Client: The target is a recombinase family protein from Amycolatopsis magusensis: MQSPPCKQAFGYLQVKADSPDEVVQQTEHALREFAADHDLQLTDLFFDDGTGSRQAFDAMVIELQQQRTTHVLVPSMRHFARNPLLQNMMLDRLRHAADAQVLELFDEETS

The starting minibinder is: MTREEKIEILKKVAEVKPKDDKLSEEAEKIADQAIEIVTEELPEKSKQAIVLYNNWKNNGTGLFLFLLKLKFLARQLLAQ

Co-folded model of the target and the binder:
Amino acid sequence: MQSPPCKQAFGYLQVKADSPDEVVQQTEHALREFAADHDLQLTDLFFDDGTGSRQAFDAMVIELQQQRTTHVLVPSMRHFARNPLLQNMMLDRLRHAADAQVLELFDEETS
Amino acid sequence: MTREEKIEILKKVAEVKPKDDKLSEEAEKIADQAIEIVTEELPEKSKQAIVLYNNWKNNGTGLFLFLLKLKFLARQLLAQ
């Protein structure tokens, strides 16, 4: 498959050890549909294991830079962190390090 | 392994589905071959996939996440 002019996007999901596979599958499907609705192609997913490690996030930043990808999709900001200050720090890092913006599937203003 | 053989394995992995956290012997061979190909061709991108693979092989858990990550990387290689 050659690269069409559709922009690429990465997804970022927190998946804890007790997360049901069905929930992860439903979430991945939703990310793929959301990407398509916004003329994006979901080309990779990064999984945070919920342990407080930032290894998955750091890896995603590196790949965003290398692939020159500027869109990150999450179900909600809680997939990055539960603390709003930490969420904002991670958004700032994405913007400054990779010129990337985050799109949330489930905006806090919508239900 | 030839380029054509690698492409065939990468296409087959897209159809692999876990059942009860297990794969058939044939599907497991495909997954084993695919992670080897992805590790060789995308060494930096494959790091998380390798962690998930090792967790599955050592602990018998996380097969779904491993396959999901593996399928994304396979699609990236097929798109080249």
């Amino acid at each position: 498959m050659q690269s069409p002019p559709c922009k690429q996007a990465f997804g970022y999901l927190q998946v804890k050890a007790d997360s049901p596979d069905e929930v992860v599958q439903q979430t991945e499907h939703a990310l793929r549909e959301f990407a398509a609705d916004h003329d994006l192609q979901l080309t990779d997913l990064f999984f945070d294991d919920g342990t407080g490690s930032r290894q998955a996030f750091d890896a995603m930043v590196i790949e965003l830079q290398q692939q020159r990808t500027t869109h990150v999709l999450v179900p909600s900001m809680r997939h990055f962190a539960r603390n709003p200050l930490l969420q904002n720090m991670m958004l700032d890092r994405l913007r400054h390090a990779a010129d990337a913006q985050v799109l949330e599937l489930f905006d806090e203003e919508t239900s | 392994m030839t380029r054509e053989e690698k492409i065939e394995i990468l296409k087959k992995v897209a159809e692999v589905k876990p059942k009860d956290d297990k794969l058939s012997e044939e599907a497991e061979k495909i997954a084993d071959q695919a992670i080897e190909i992805v590790t060789e061709e995308l060494p930096e991108k494959s790091k998380q996939a390798i962690v998930l693979y090792n967790n599955w092989k050592n602990n018998g858990t996380g097969l779904f996440l491993f396959l999901l990550k593996l399928k994304f990387l396979a699609r990236q290689l097929l798109a080249q």

Where does it sit?

Consultant: Mainly its fourth helix lies against the target's Asp44 to Phe47 strand and a neighbouring helix. All structures and outcomes here are computed, not measured.

Client: Binder Leu68, in helix 4, packs against target Glu28, Leu45 and Phe47. Should L68I be avoided?

Consultant: Yes, predicted binding drops. Ile68 keeps only Phe47, and binder Gln76 loses its hydrogen bond to target Thr43. Branching near the backbone may suit this helix poorly.

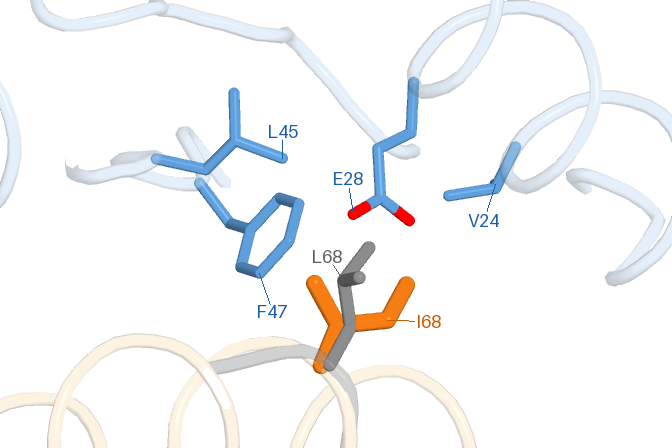
L68I near target Glu28, Leu45 and Phe47, with the old side chain gray, the new orange and the target blue. Here and below, any dashes link polar atoms that lie close in one sampled model; the description keeps to bonds found in a majority of the models.

Client: Nearby, binder Lys69 bonds to target Asp44 and Leu45's backbone, while Phe72 covers Arg32 and Leu42 through Leu45. Is L68Y+K69L+F72R stronger or weaker?

Consultant: Much weaker in prediction, with no reliable placement. Disturbing these central positions together probably removes the grip on the strand.

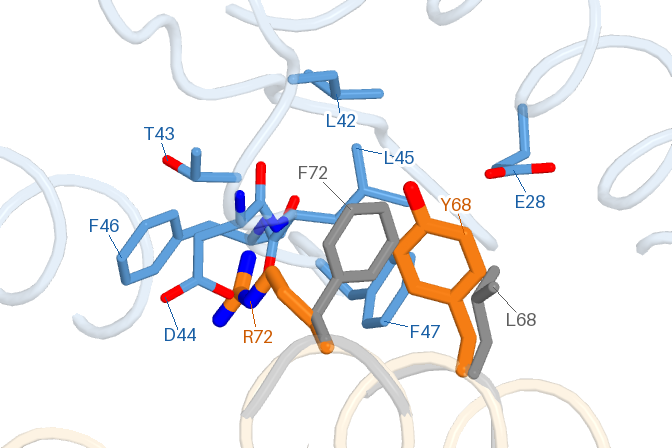
F72R and L68Y laid onto the earlier pose, near target Leu45 and Phe47.

Client: Along helix 4, Arg75 faces the like-charged target Arg32, and Ala79 has no lasting contact. Should I expect L68K+R75K+A79Y to boost binding?

Consultant: No, expect a decline. Lys68 pairs with target Asp21 and Lys75 with Glu28, while Tyr79 stays free. Burying lysine against target Val24 and Phe47 may outweigh those salt bridges.

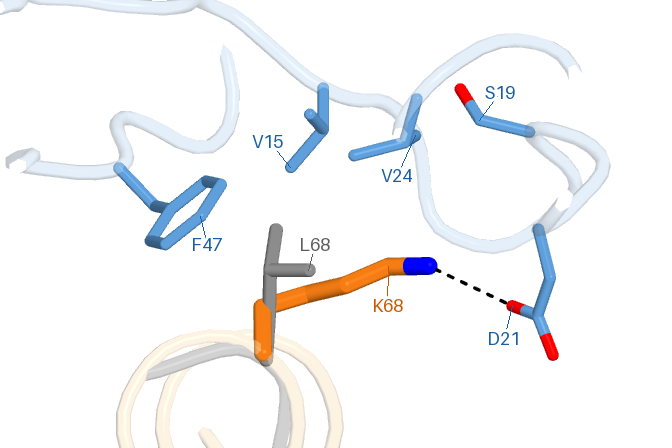
L68K near target Asp21, Val24 and Phe47, with the old binder superposed.

Client: Gln48, in binder helix 3, bonds to target Phe47's backbone; Leu65, in helix 4, contacts Val15 and Phe47. Is Q48M+L65Y+L68V a gain, loss or neutral?

Consultant: A predicted loss. Tyr65 bonds to the target backbone at Val15 and Ala17, and Val68 retains Phe47. Met48 rests on Gln55, and its lost backbone bond may contribute.

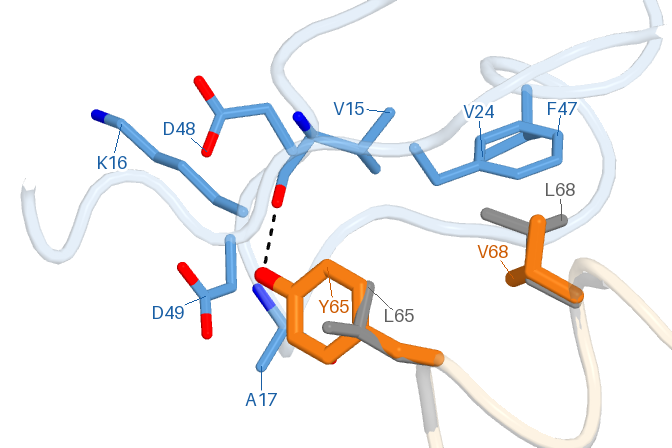
L65Y and L68V near target Val15, Ala17 and Phe47, with the old binder superposed.

Client: Binder Glu44, in helix 3, grazes target Glu63. Should E44L+L68W+K69E be avoided?

Consultant: Yes, predicted binding collapses, leaving no dependable pose. Glu69 could repel target Asp44, and tryptophan may crowd the site.

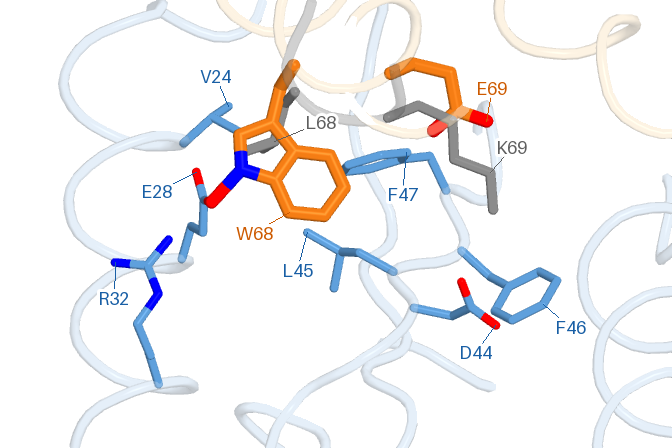
L68W and K69E near target Asp44, Leu45 and Phe47.

Client: Would F72K alone, replacing the ring over the target strand, be stronger or weaker?

Consultant: Far weaker, with no convincing modelled complex. A flexible, charged chain probably cannot replace that broad packing surface.

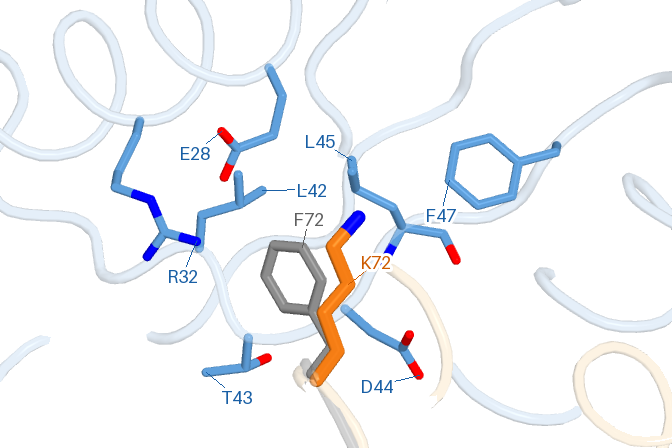
F72K laid onto the earlier pose, near target Arg32, Asp44 and Leu45.

Client: Should I expect E44K, at that marginal contact with target Glu63, to boost binding?

Consultant: Yes, a boost is predicted, making this the best design so far. Lys44 only brushes target Glu63 and Gln67, but binder Gln48 gains packing against Phe46. Such light contacts leave the cause uncertain.

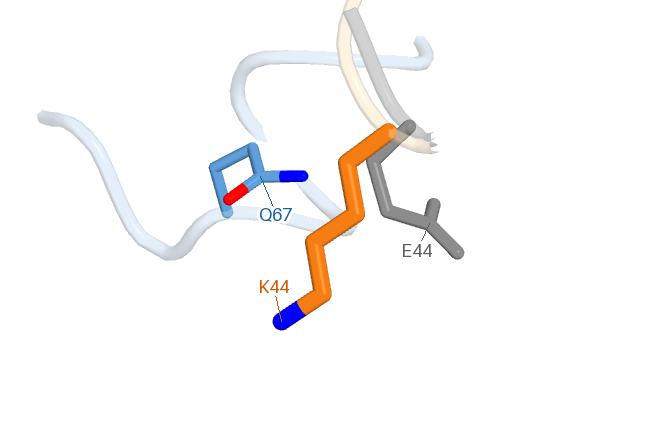
E44K near target Gln67, with the old binder superposed.

Client: In that design, Ala14 in helix 1 skims target Asp21, Phe64 in helix 4 covers Val15 through Ala17, and Leu68 contacts Val15, Val24 and Phe47. How would you label A14N+F64I+L68Y?

Consultant: A computed loss. Asn14 remains peripheral, and Tyr68 adds hydrogen bonds to target Ser19 and Asp21. Ile64 reaches only Ala17, so reduced loop coverage may be responsible.

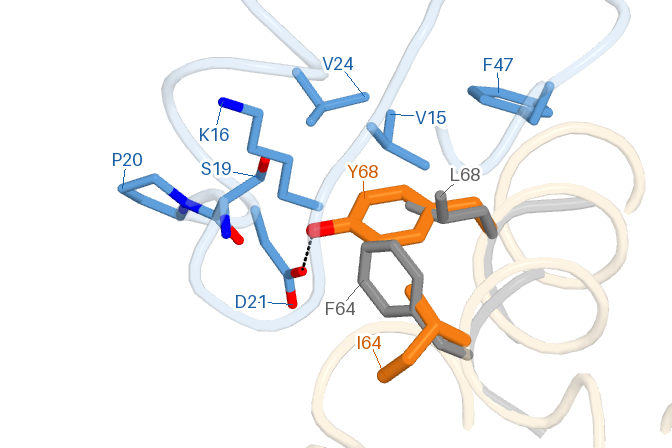
L68Y and F64I near target Val15, Ser19 and Asp21.

Client: Binder Lys47, in helix 3, bonds to target Glu63 and Gln66; Leu65 now lies along Phe47 through Asp49. Should K47T+L65A+L68D be avoided?

Consultant: Yes, modelled binding falls. Thr47 loses those bonds, Ala65 keeps only target Asp49, and Asp68 approaches the like-charged Asp21. Each could contribute.

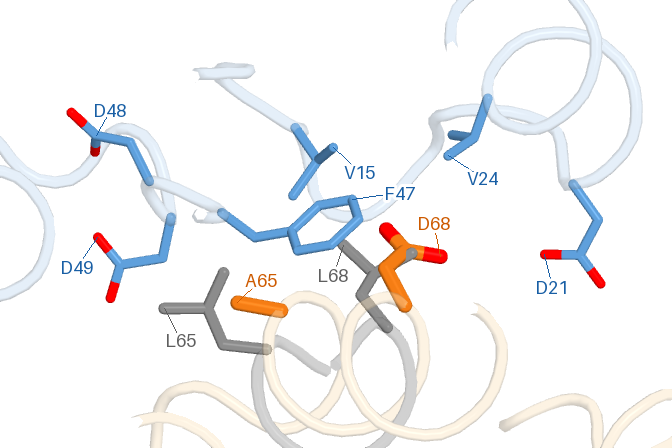
L68D and L65A near target Asp21, Phe47 and Asp49.

Client: Binder Lys45, in helix 3, bonds to target Thr43's backbone; Phe72 now contacts Glu28, Asp44, Leu45 and Phe47. Is K45N+L68A+F72Y stronger or weaker?

Consultant: Stronger in prediction, and it becomes the best design so far. Asn45 keeps the backbone bond, Tyr72 keeps the ring's contacts, and Ala68 touches only target Phe47. Binder Gln48 regains its bond to Phe47's backbone. A smaller residue 68 may let the helices settle, though no mutation is isolated.

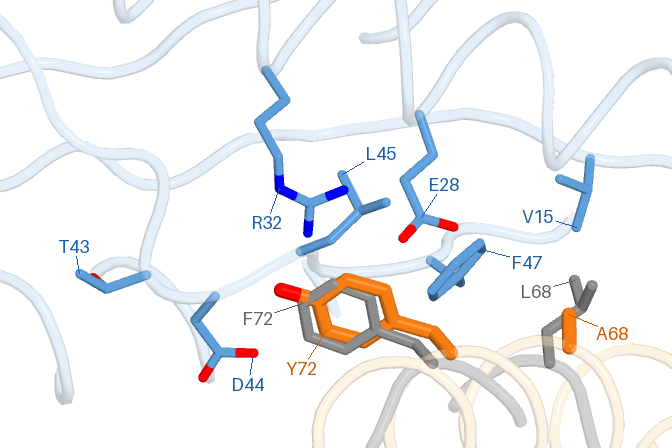
F72Y and L68A near target Glu28, Leu45 and Phe47.

Client: Binder Ala14 and Lys44 remain marginal, and Gln76, in helix 4, just reaches target Thr43. Should I expect A14L+K44E+Q76K to boost binding?

Consultant: No, expect no change. Lys76 bonds to Thr43's backbone, while the other two stay peripheral. Either the effects cancel or the charge at binder position 44 matters little here. The step is not kept.

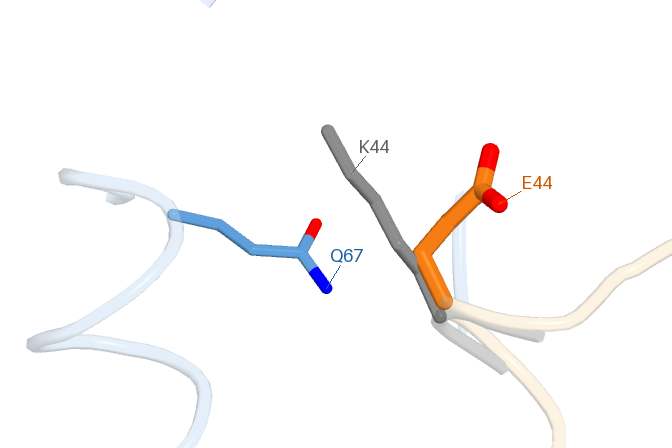
K44E near target Gln67.

Client: Val51, in binder helix 3, grazes target Gln55. Is V51I a gain, loss or neutral?

Consultant: Neutral in prediction, so valine stays. Ile51 finds no lasting contact, suggesting this position contributes little.

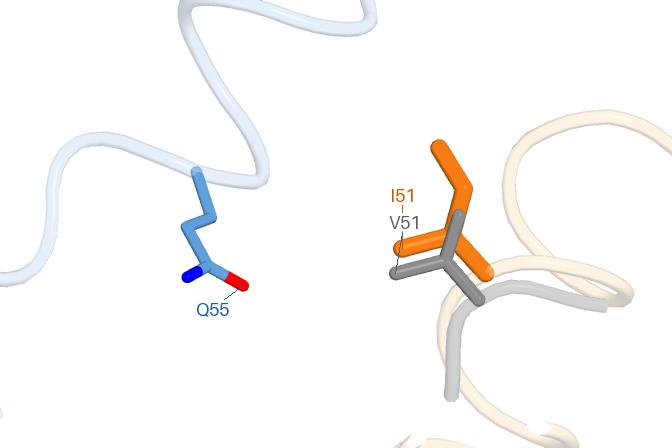
V51I near target Gln55.

Client: Binder Ile35, in helix 2, and Gly62, in a loop, have no steady partners. Should I35Y+G62Q+Q76K be avoided?

Consultant: No, it boosts predicted binding and is the best design so far. Gln62 hydrogen-bonds to target Asp49 and Gln55, Lys76 bonds to Thr43's backbone, and Tyr35 remains unengaged. Gln62's polar reach is a plausible cause, but it is never tried alone.

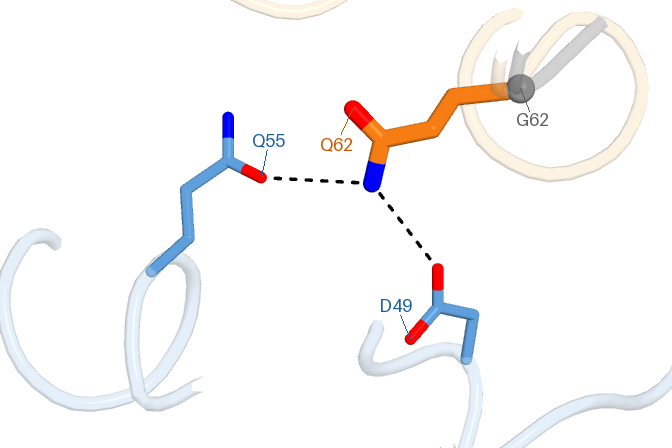
G62Q near target Asp49 and Gln55.

Client: Binder Gln48 and Lys69 hold the target strand's backbone, and Arg75 now pairs with Glu28. Is Q48Y+K69D+R75E stronger or weaker?

Consultant: Much weaker in prediction, with no trustworthy arrangement. The new acids would face target Asp44 and Glu28, probably turning attraction into repulsion.

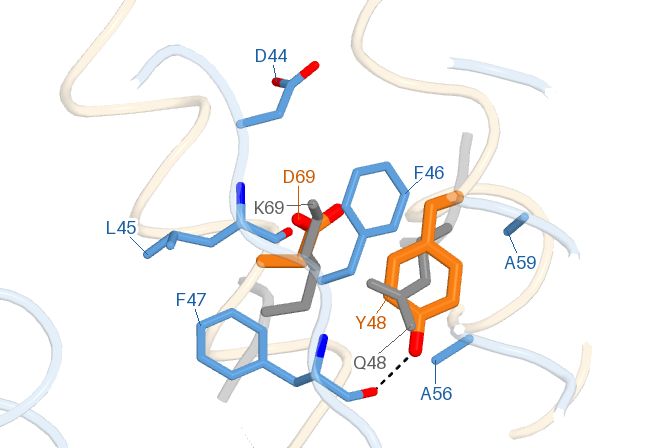
Q48Y and K69D near target Asp44, Phe46 and Phe47.

Client: Binder Asn45 and Lys69 both engage target Asp44, while Phe64 covers Val15 through Ala17 and Asp49. Should I expect N45K+F64Y+K69L to boost binding?

Consultant: No, expect a steep decline. Lys45 pairs with Asp44 but loses the Thr43 bond, Tyr64 keeps only Ala17, and Leu69 hardly reaches the strand. Losing Lys69's salt bridge and backbone bond probably contributes.

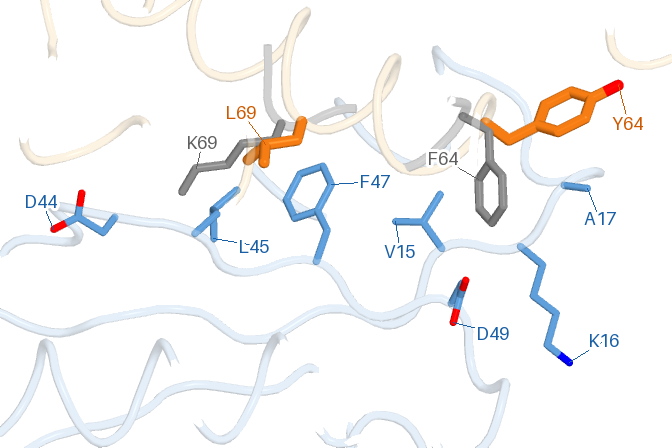
F64Y and K69L near target Ala17, Asp44 and Leu45.

Client: Binder Ala68 rests on target Phe47. How would you label A68G?

Consultant: A predicted loss. Glycine scarcely reaches the ring, so the missing methyl group probably costs packing, helix stability or both.

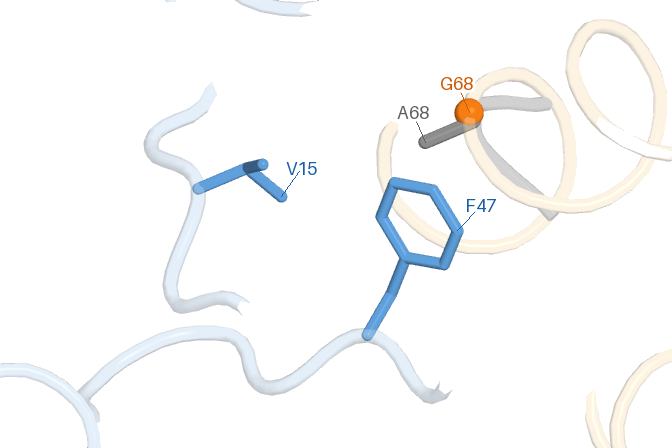
A68G near target Val15 and Phe47.

Client: Binder Ala14 still skims target Asp21. Should A14S be avoided?

Consultant: Not necessarily; it is predicted to be neutral, and alanine stays. Ser14 is equally peripheral, so its hydroxyl apparently adds nothing.

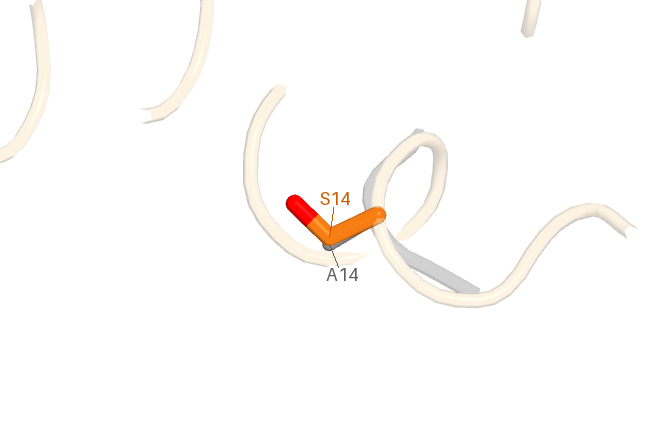
A14S, with no target residue close enough to draw.

Client: Which design is best overall?

Consultant: The one carrying I35Y+E44K+K45N+G62Q+L68A+F72Y+Q76K. It is predicted to bind far better than the start, with a confidently modelled interface: MTREEKIEILKKVAEVKPKDDKLSEEAEKIADQAYEIVTEELPKNSKQAIVLYNNWKNNGTQLFLFLAKLKYLARKLLAQ

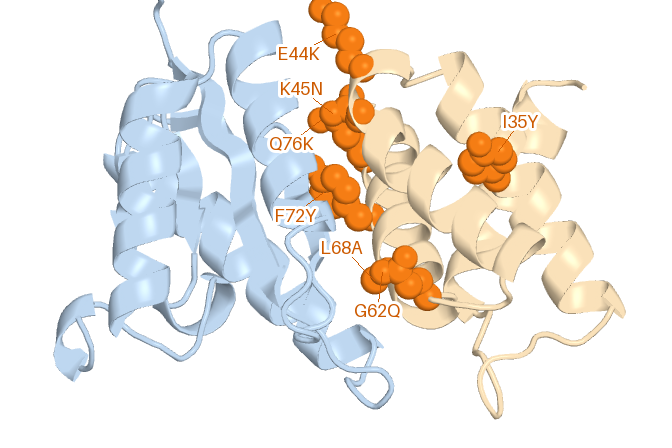
The final complex, with the target pale blue, the binder pale orange and changed side chains as orange spheres.

Client: What does this target want from a binder?

Consultant: The predictions favor covering its Thr43 to Phe47 strand with an aromatic ring at binder position 72 and hydrogen-bond donors at 45, 48, 69 and 76. Beside target Phe47, they favor leucine at 65 and alanine at 68, with Phe64 against the Val15 loop and Gln62 reaching Asp49 and Gln55. Positive binder residues suit the acidic surface: Lys69 for target Asp44, Arg75 for Glu28, Lys47 for Glu63, and Lys17 and Lys71 for Asp21.

They argue against lysine at 72 and isoleucine or glycine at 68. Bulky or charged residues at 68 and replacements of Lys69 also fare badly, though that evidence comes only from combined mutations.